Nanobody design against a bacterial Cu-Zn superoxide dismutase

The target is a Cu-Zn superoxide dismutase from Gammaproteobacteria, an enzyme that converts superoxide to oxygen and hydrogen peroxide. The site is made almost entirely of loops. All structures and binding effects described here are computed predictions, and none has been measured.

Target sequence: MKMRIYLGLLTLLAGQLLRAEVLTVDLHNIDDRGVGTGLGSLTFSERSGGLLIQHELGRLPPGAHGFHLHENPSCDPGEKDGAVQPGWSAGNHYDPAKSDRHEGPQGTGHLGDLPILNVDEAGRAIGAVTAPRLKMSDLKGRAVIIHAGSDTYSDEPEKGGGGGARIACGVIQ

Starting nanobody: EVQLVESGGGLVQAGESLRLSCAASGSLSSFNAYGWYRQPPGKQREGVAAITNGDSTYYAESVKGRFAISKANAKNTVYLQMNSLRPEDTAVYYCKVVGGSRIYWGQGTQVTVSS

The predicted pose of the binder on its target:
Amino acid sequence: MKMRIYLGLLTLLAGQLLRAEVLTVDLHNIDDRGVGTGLGSLTFSERSGGLLIQHELGRLPPGAHGFHLHENPSCDPGEKDGAVQPGWSAGNHYDPAKSDRHEGPQGTGHLGDLPILNVDEAGRAIGAVTAPRLKMSDLKGRAVIIHAGSDTYSDEPEKGGGGGARIACGVIQ
Amino acid sequence: EVQLVESGGGLVQAGESLRLSCAASGSLSSFNAYGWYRQPPGKQREGVAAITNGDSTYYAESVKGRFAISKANAKNTVYLQMNSLRPEDTAVYYCKVVGGSRIYWGQGTQVTVSS
Repeated sequence: MKMRIYLGLLTLLAGQLLRAEVLTVDLHNIDDRGVGTGLGSLTFSERSGGLLIQHELGRLPPGAHGFHLHENPSCDPGEKDGAVQPGWSAGNHYDPAKSDRHEGPQGTGHLGDLPILNVDEAGRAIGAVTAPRLKMSDLKGRAVIIHAGSDTYSDEPEKGGGGGARIACGVIQ
Repeated sequence: EVQLVESGGGLVQAGESLRLSCAASGSLSSFNAYGWYRQPPGKQREGVAAITNGDSTYYAESVKGRFAISKANAKNTVYLQMNSLRPEDTAVYYCKVVGGSRIYWGQGTQVTVSS
């Protein structure tokens, strides 16, 4: 009797504890002058196959965009080679293993390299991607950035996969 | 499942041209980026050219002005036009496609350029 009751209570508690925690990050347009208008949000949650990243974004250029976790919790501009660069204060792609390689979301390079973000012809990105190597514990203290160009998941022939300029950013507290 | 079919390799003389093709098939009807990579004899694989779904192109310095990458979206096919071939272009050429979170590689096609 008591053991069956405890098993039933443990099952209910385990079921409640298996509900994924979620983290929501607001994204903003960025440029040389800093953080601009809101674009919508990302929602992160853990799944057995990796970190699910749900997105509901608008006012982005249509097409495929490089999508990365950056090491610093800042969307502010910074200087590179004497020129102001949008979102430069975010630093490089998150790379705790110091691999120094841009190899996409399933490679052995930057941990912060995420699946490409696709924007439809109306300028909206509504959907989800899964980052198979990323965990919720990797997120705090970082920034998420969307790049102007796509991503070839390689440093060759173009370093960083061709993403180029940083056009959207959200700080992850 | 995605499969890549490469064609157009072969033996040519220096100064001649070749056109490589890579057709992607399977569950994906479009891809975000395409690339050509090559492995010269005794060397590591190196990037040659890439094209994104938005038509941005990138080239290794050693092939700029001689090679041109293009795609036919309706056929999920990427091409590499290789003009003014040199003996140092001799390599196994690999097609790469990027779809979602995955990278797909072809099995490679041999290009041999004789002097």

Residues are numbered sequentially along each chain, without an antibody numbering scheme. Each mutant is compared with the baseline, the best design up to that point.

1. The first mutant changes A to T at position 33 (CDR1), Y to N at 58 (CDR2) and R to I at 102 (CDR3). A33 rests against target T152, Y58 lies on target E158 and G162 and hydrogen-bonds to the G162 backbone, and R102 grazes target Q106 and Y153. Predicted binding is sharply reduced. T33 gains hydrogen bonds to target S150 and D151, but N58 keeps only E158 and I102 makes no lasting contact. Losing the ring at 58 may outweigh the new bonds, though no substitution is isolated.

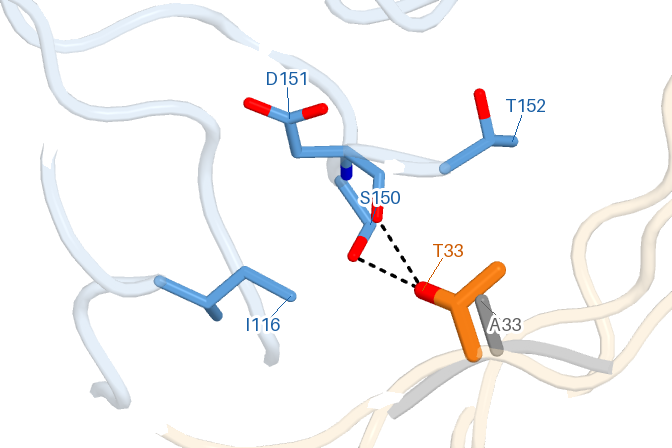
A to T at binder position 33 near target I116, S150, D151 and T152, with the old side chain gray, the new one orange and target residues blue. Here and below, any dashes link polar atoms that lie close in one sampled model; the discussion ignores those that don't recur across predictions.

2. Three CDR3 residues change: V to Y at position 98, S to Q at 101 and R to L at 102. V98 sits against target Y153, S101 hydrogen-bonds to target Q106 and touches P115, and R102 is peripheral. The mutant underperforms badly in silico. It cannot be placed reliably on the target, so any explanation, such as crowding by tyrosine at 98, is tentative.

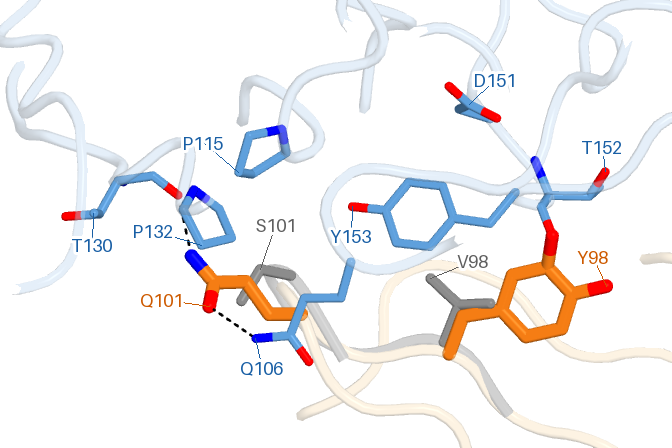
V to Y at binder position 98 and S to Q at 101, with target residues including Q106, P115 and Y153.

3. S to N at position 101 alone replaces the serine that meets target Q106 and P115. Predicted binding is improved, and this becomes the baseline. N101 nestles against target P105, Q106 and P132 and hydrogen-bonds to the T130 backbone. The somewhat larger side chain probably fills this proline-rich patch better.

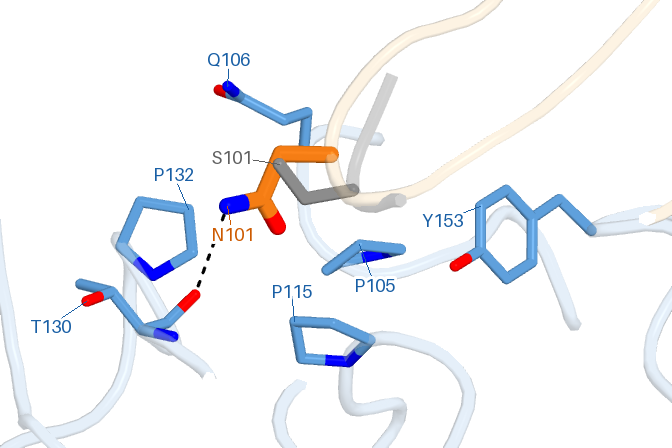
S to N at binder position 101, with target P105, Q106, P115, T130 and P132.

4. S to R at position 30 alters a CDR1 residue with no persistent target contact. Predicted binding is essentially unchanged, and the baseline stays. Arginine finds no steady partner either, which likely explains the indifference to size and charge.

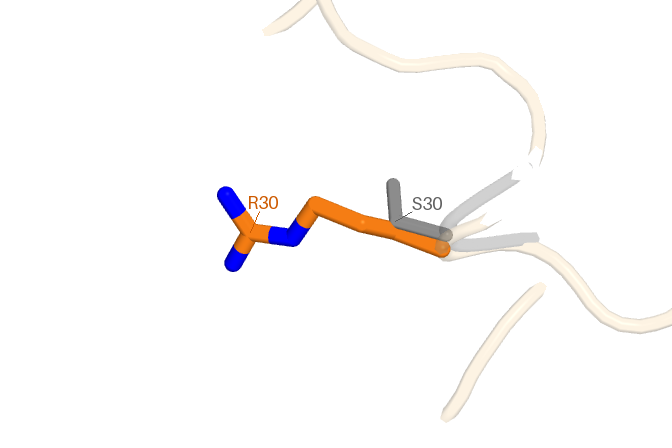
S to R at binder position 30, with no target residue close enough to draw.

5. Y to N at position 59 replaces a CDR2 residue that only brushes target P157. The substitution is predicted to be tolerated, without a gain, and is not kept. N59 brushes the same proline, and binder N32 picks up target A64. The ring at 59 seems to contribute little.

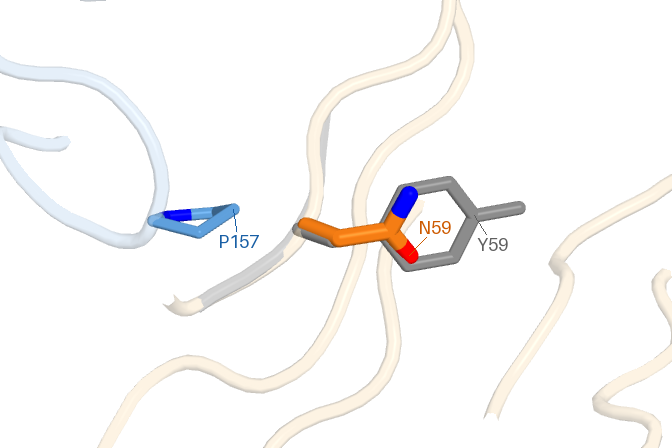
Y to N at binder position 59, beside target P157.

6. This mutant combines N to D at position 32 (CDR1), A to K at 50 (CDR2) and G to L at 99 (CDR3). N32 touches target I116, A50 touches target P157, and G99 has no stable contact. The combination is predicted to be severely damaging. No dependable binding geometry emerges. Lysine may be too long for the space beside P157, but the new charge at 32 or the lost glycine could also be responsible.

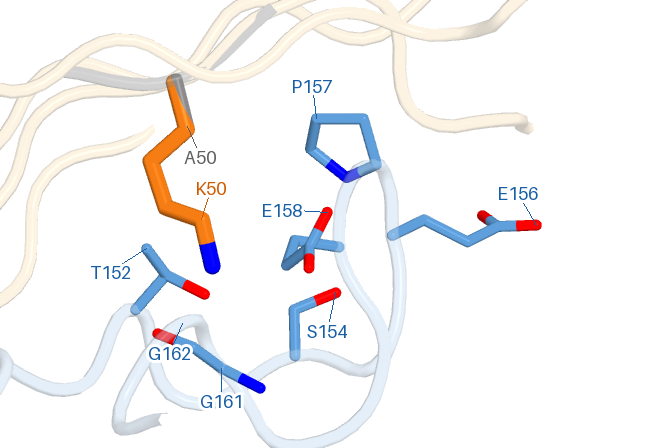
A to K at binder position 50, laid onto the earlier design's pose, with target residues including T152, E156, P157 and E158.

7. V to A at position 98 and I to D at 103 alter two CDR3 residues that lie against target Y153, with V98 also reaching T152. The mutant is far inferior by the score. Its placement is uncertain, but shrinking one hydrophobic side chain and charging the other plausibly strips the tyrosine of its nonpolar cover.

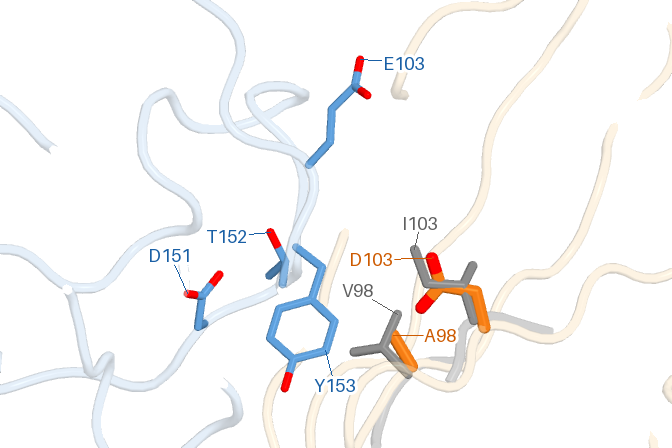
V to A at binder position 98 and I to D at 103, laid onto the earlier design's pose, with target E103, D151, T152 and Y153.

8. S to R at position 30 returns, with T to F at 52 and G to P at 54, both in CDR2. Of the old residues, only T52 touches the target, at S150. The mutant outperforms the baseline in silico, and all three substitutions carry forward. F52 spreads across target S150, D151, T152 and G162, while R30 skims target N118 and P54 makes no steady contact. Binder N32 gains contacts, and binder Y37 and K96 each lose a hydrogen bond. The broad ring is the likeliest contributor, although proline may also stiffen CDR2.

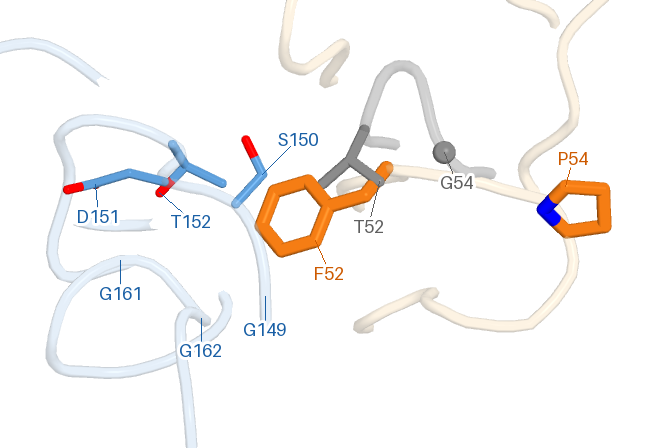
T to F at binder position 52 and G to P at 54, with target residues including S150, D151, T152 and G162.

9. The substitutions are A to G at position 50, Y to F at 59 and K to R at 96 (CDR3). A50 contacts target P157, Y59 barely reaches it, and K96 hydrogen-bonds to the target T152 backbone. Together they are expected to hurt considerably. R96 bonds to the backbone of both T152 and Y153, and F59 stays marginal, but G50 loses the proline. Binder Y58 shifts from target E158 toward T152 and P157. Removing the methyl group at 50 may leave a gap that unsettles its neighbors.

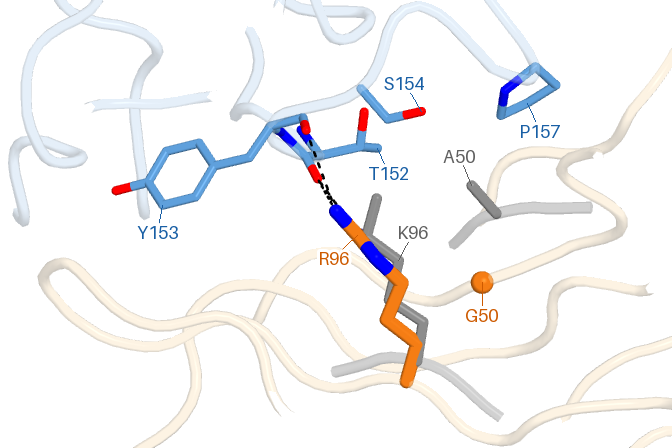
K to R at binder position 96 and A to G at 50, with target T152, Y153, S154 and P157.

10. K to W at position 96 replaces the lysine bonded to the target T152 backbone. Predicted binding falls steeply. The model finds no convincing arrangement for the complex. A rigid indole probably cannot fit where a slender, flexible side chain reaches a backbone carbonyl.

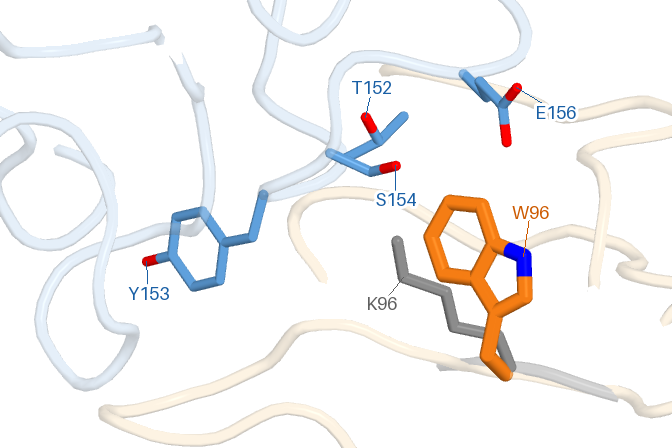
K to W at binder position 96, laid onto the earlier design's pose, with target T152, Y153, S154 and E156.

11. F to N at position 52 removes the ring covering target S150, D151, T152 and G162. The mutant underperforms by a wide margin in silico. N52 keeps S150 and hydrogen-bonds to the backbone of target G161 and G162, but loses D151 and T152. Binder Y37 and N101 also lose some packing. This single substitution suggests that surface coverage matters more here than added hydrogen bonds.

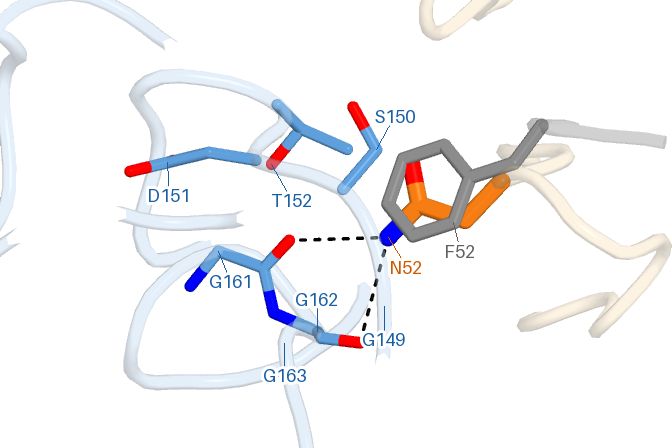
F to N at binder position 52, with target residues including S150, D151, T152, G161 and G162.

12. Y to D at position 58 accompanies R to K at 102. Y58 lies against target E158 and G162, bonding to the latter's backbone, while R102 just reaches target Q106 and Y153. The pair is predicted to be highly damaging. No trustworthy pose results. Aspartate is the likelier cause, since it removes the ring and puts a negative charge near E158, whereas lysine preserves the charge at 102.

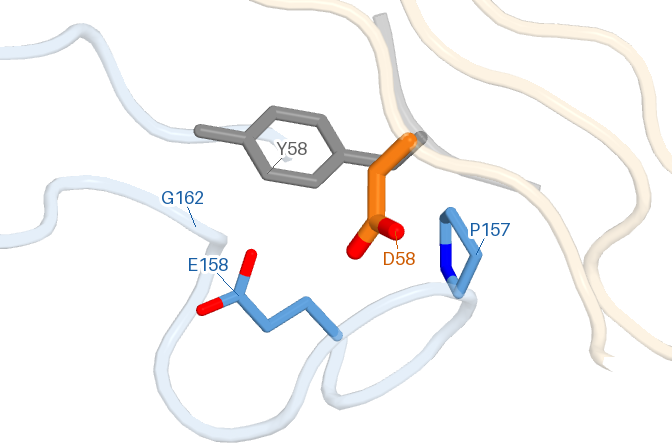
Y to D at binder position 58, with target P157, E158 and G162.

13. A to F at position 50 and F to T at 52 move the phenylalanine within CDR2. A50 touches target P157, and F52 covers target S150 to T152 and G162. Predicted binding is greatly reduced. F50 meets T152 instead of P157, and T52 retains only S150. A ring at 50 apparently cannot stand in for one at 52, and it may itself be too bulky.

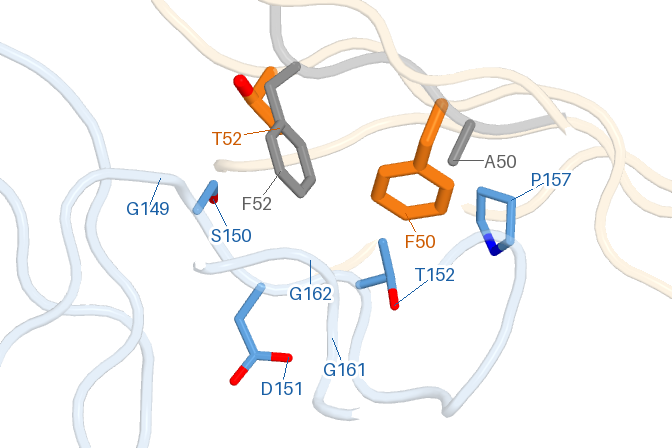
F to T at binder position 52 and A to F at 50, with target residues including S150, T152, P157 and G162.

14. Y to F at position 58 comes with R to S at 102. Y58 has its ring against target E158 and G162, plus a hydrogen bond to G162, and R102 lightly touches target Q106 and Y153. The mutant is superior by the score and becomes the baseline. F58 keeps both packing contacts without the hydrogen bond, and S102 just brushes Y153. The hydroxyl therefore seems dispensable, but the contacts do not explain the gain or show which substitution supplies it.

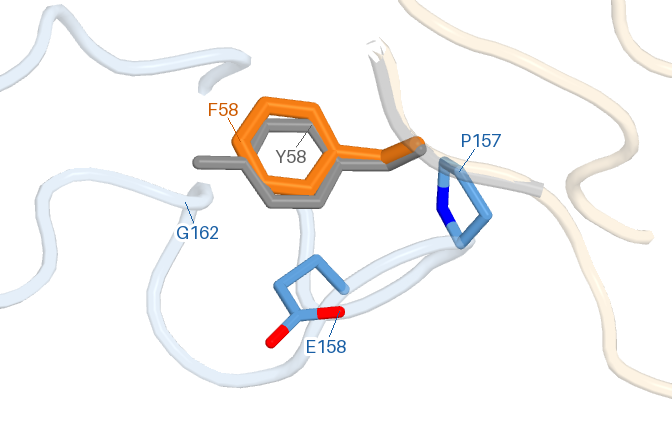
Y to F at binder position 58, with target P157, E158 and G162.

15. N to V at position 101 replaces an asparagine that now touches target P105, Q106 and P115 and bonds to the T130 backbone. Predicted binding is about the same, so asparagine stays. V101 keeps the packing and loses the hydrogen bond, suggesting that filling the space matters more than polarity.

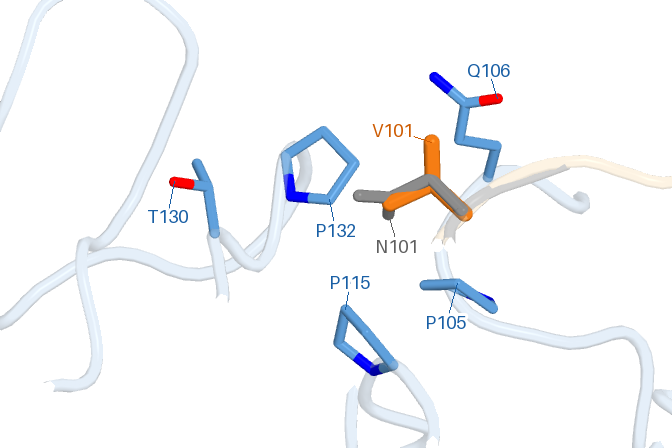
N to V at binder position 101, with target P105, Q106, P115, T130 and P132.

The best design is mutant 14, which is predicted to bind far better than the start and has a confidently modelled interface. Relative to the start, it carries R30, F52, P54, F58, N101 and S102.

Final nanobody: EVQLVESGGGLVQAGESLRLSCAASGSLSRFNAYGWYRQPPGKQREGVAAIFNPDSTFYAESVKGRFAISKANAKNTVYLQMNSLRPEDTAVYYCKVVGGNSIYWGQGTQVTVSS

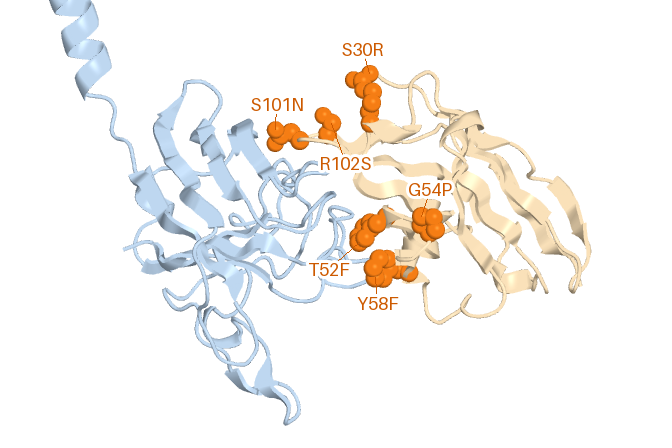
The final complex, with the target pale blue, the binder pale orange and side chains that differ from the start as orange spheres.

The predictions favor a binder that covers the target loop from G149 to G162 with well-fitted side chains. Phenylalanine at binder position 52 has direct support from a single substitution, and the preference for an aromatic at 58 is inferred from combined ones. The best designs also keep a small alanine at 50 against target P157, lysine at 96 for the target T152 backbone, and hydrophobic residues at 98 and 103 against target Y153. At binder position 101, asparagine or valine suits the patch around target P105 and Q106. Binder N32 contacts target I116 and N118, and framework Y37 and G47 hold target E156, though none of these three is tested alone.

Binder positions 30 and 59 appear permissive. The predictions argue against tryptophan at 96 and against trading the ring at 52 for hydrogen bonds. Less certainly, they disfavor small polar residues at 58, acidic ones at 58 or 103, and resizing position 50.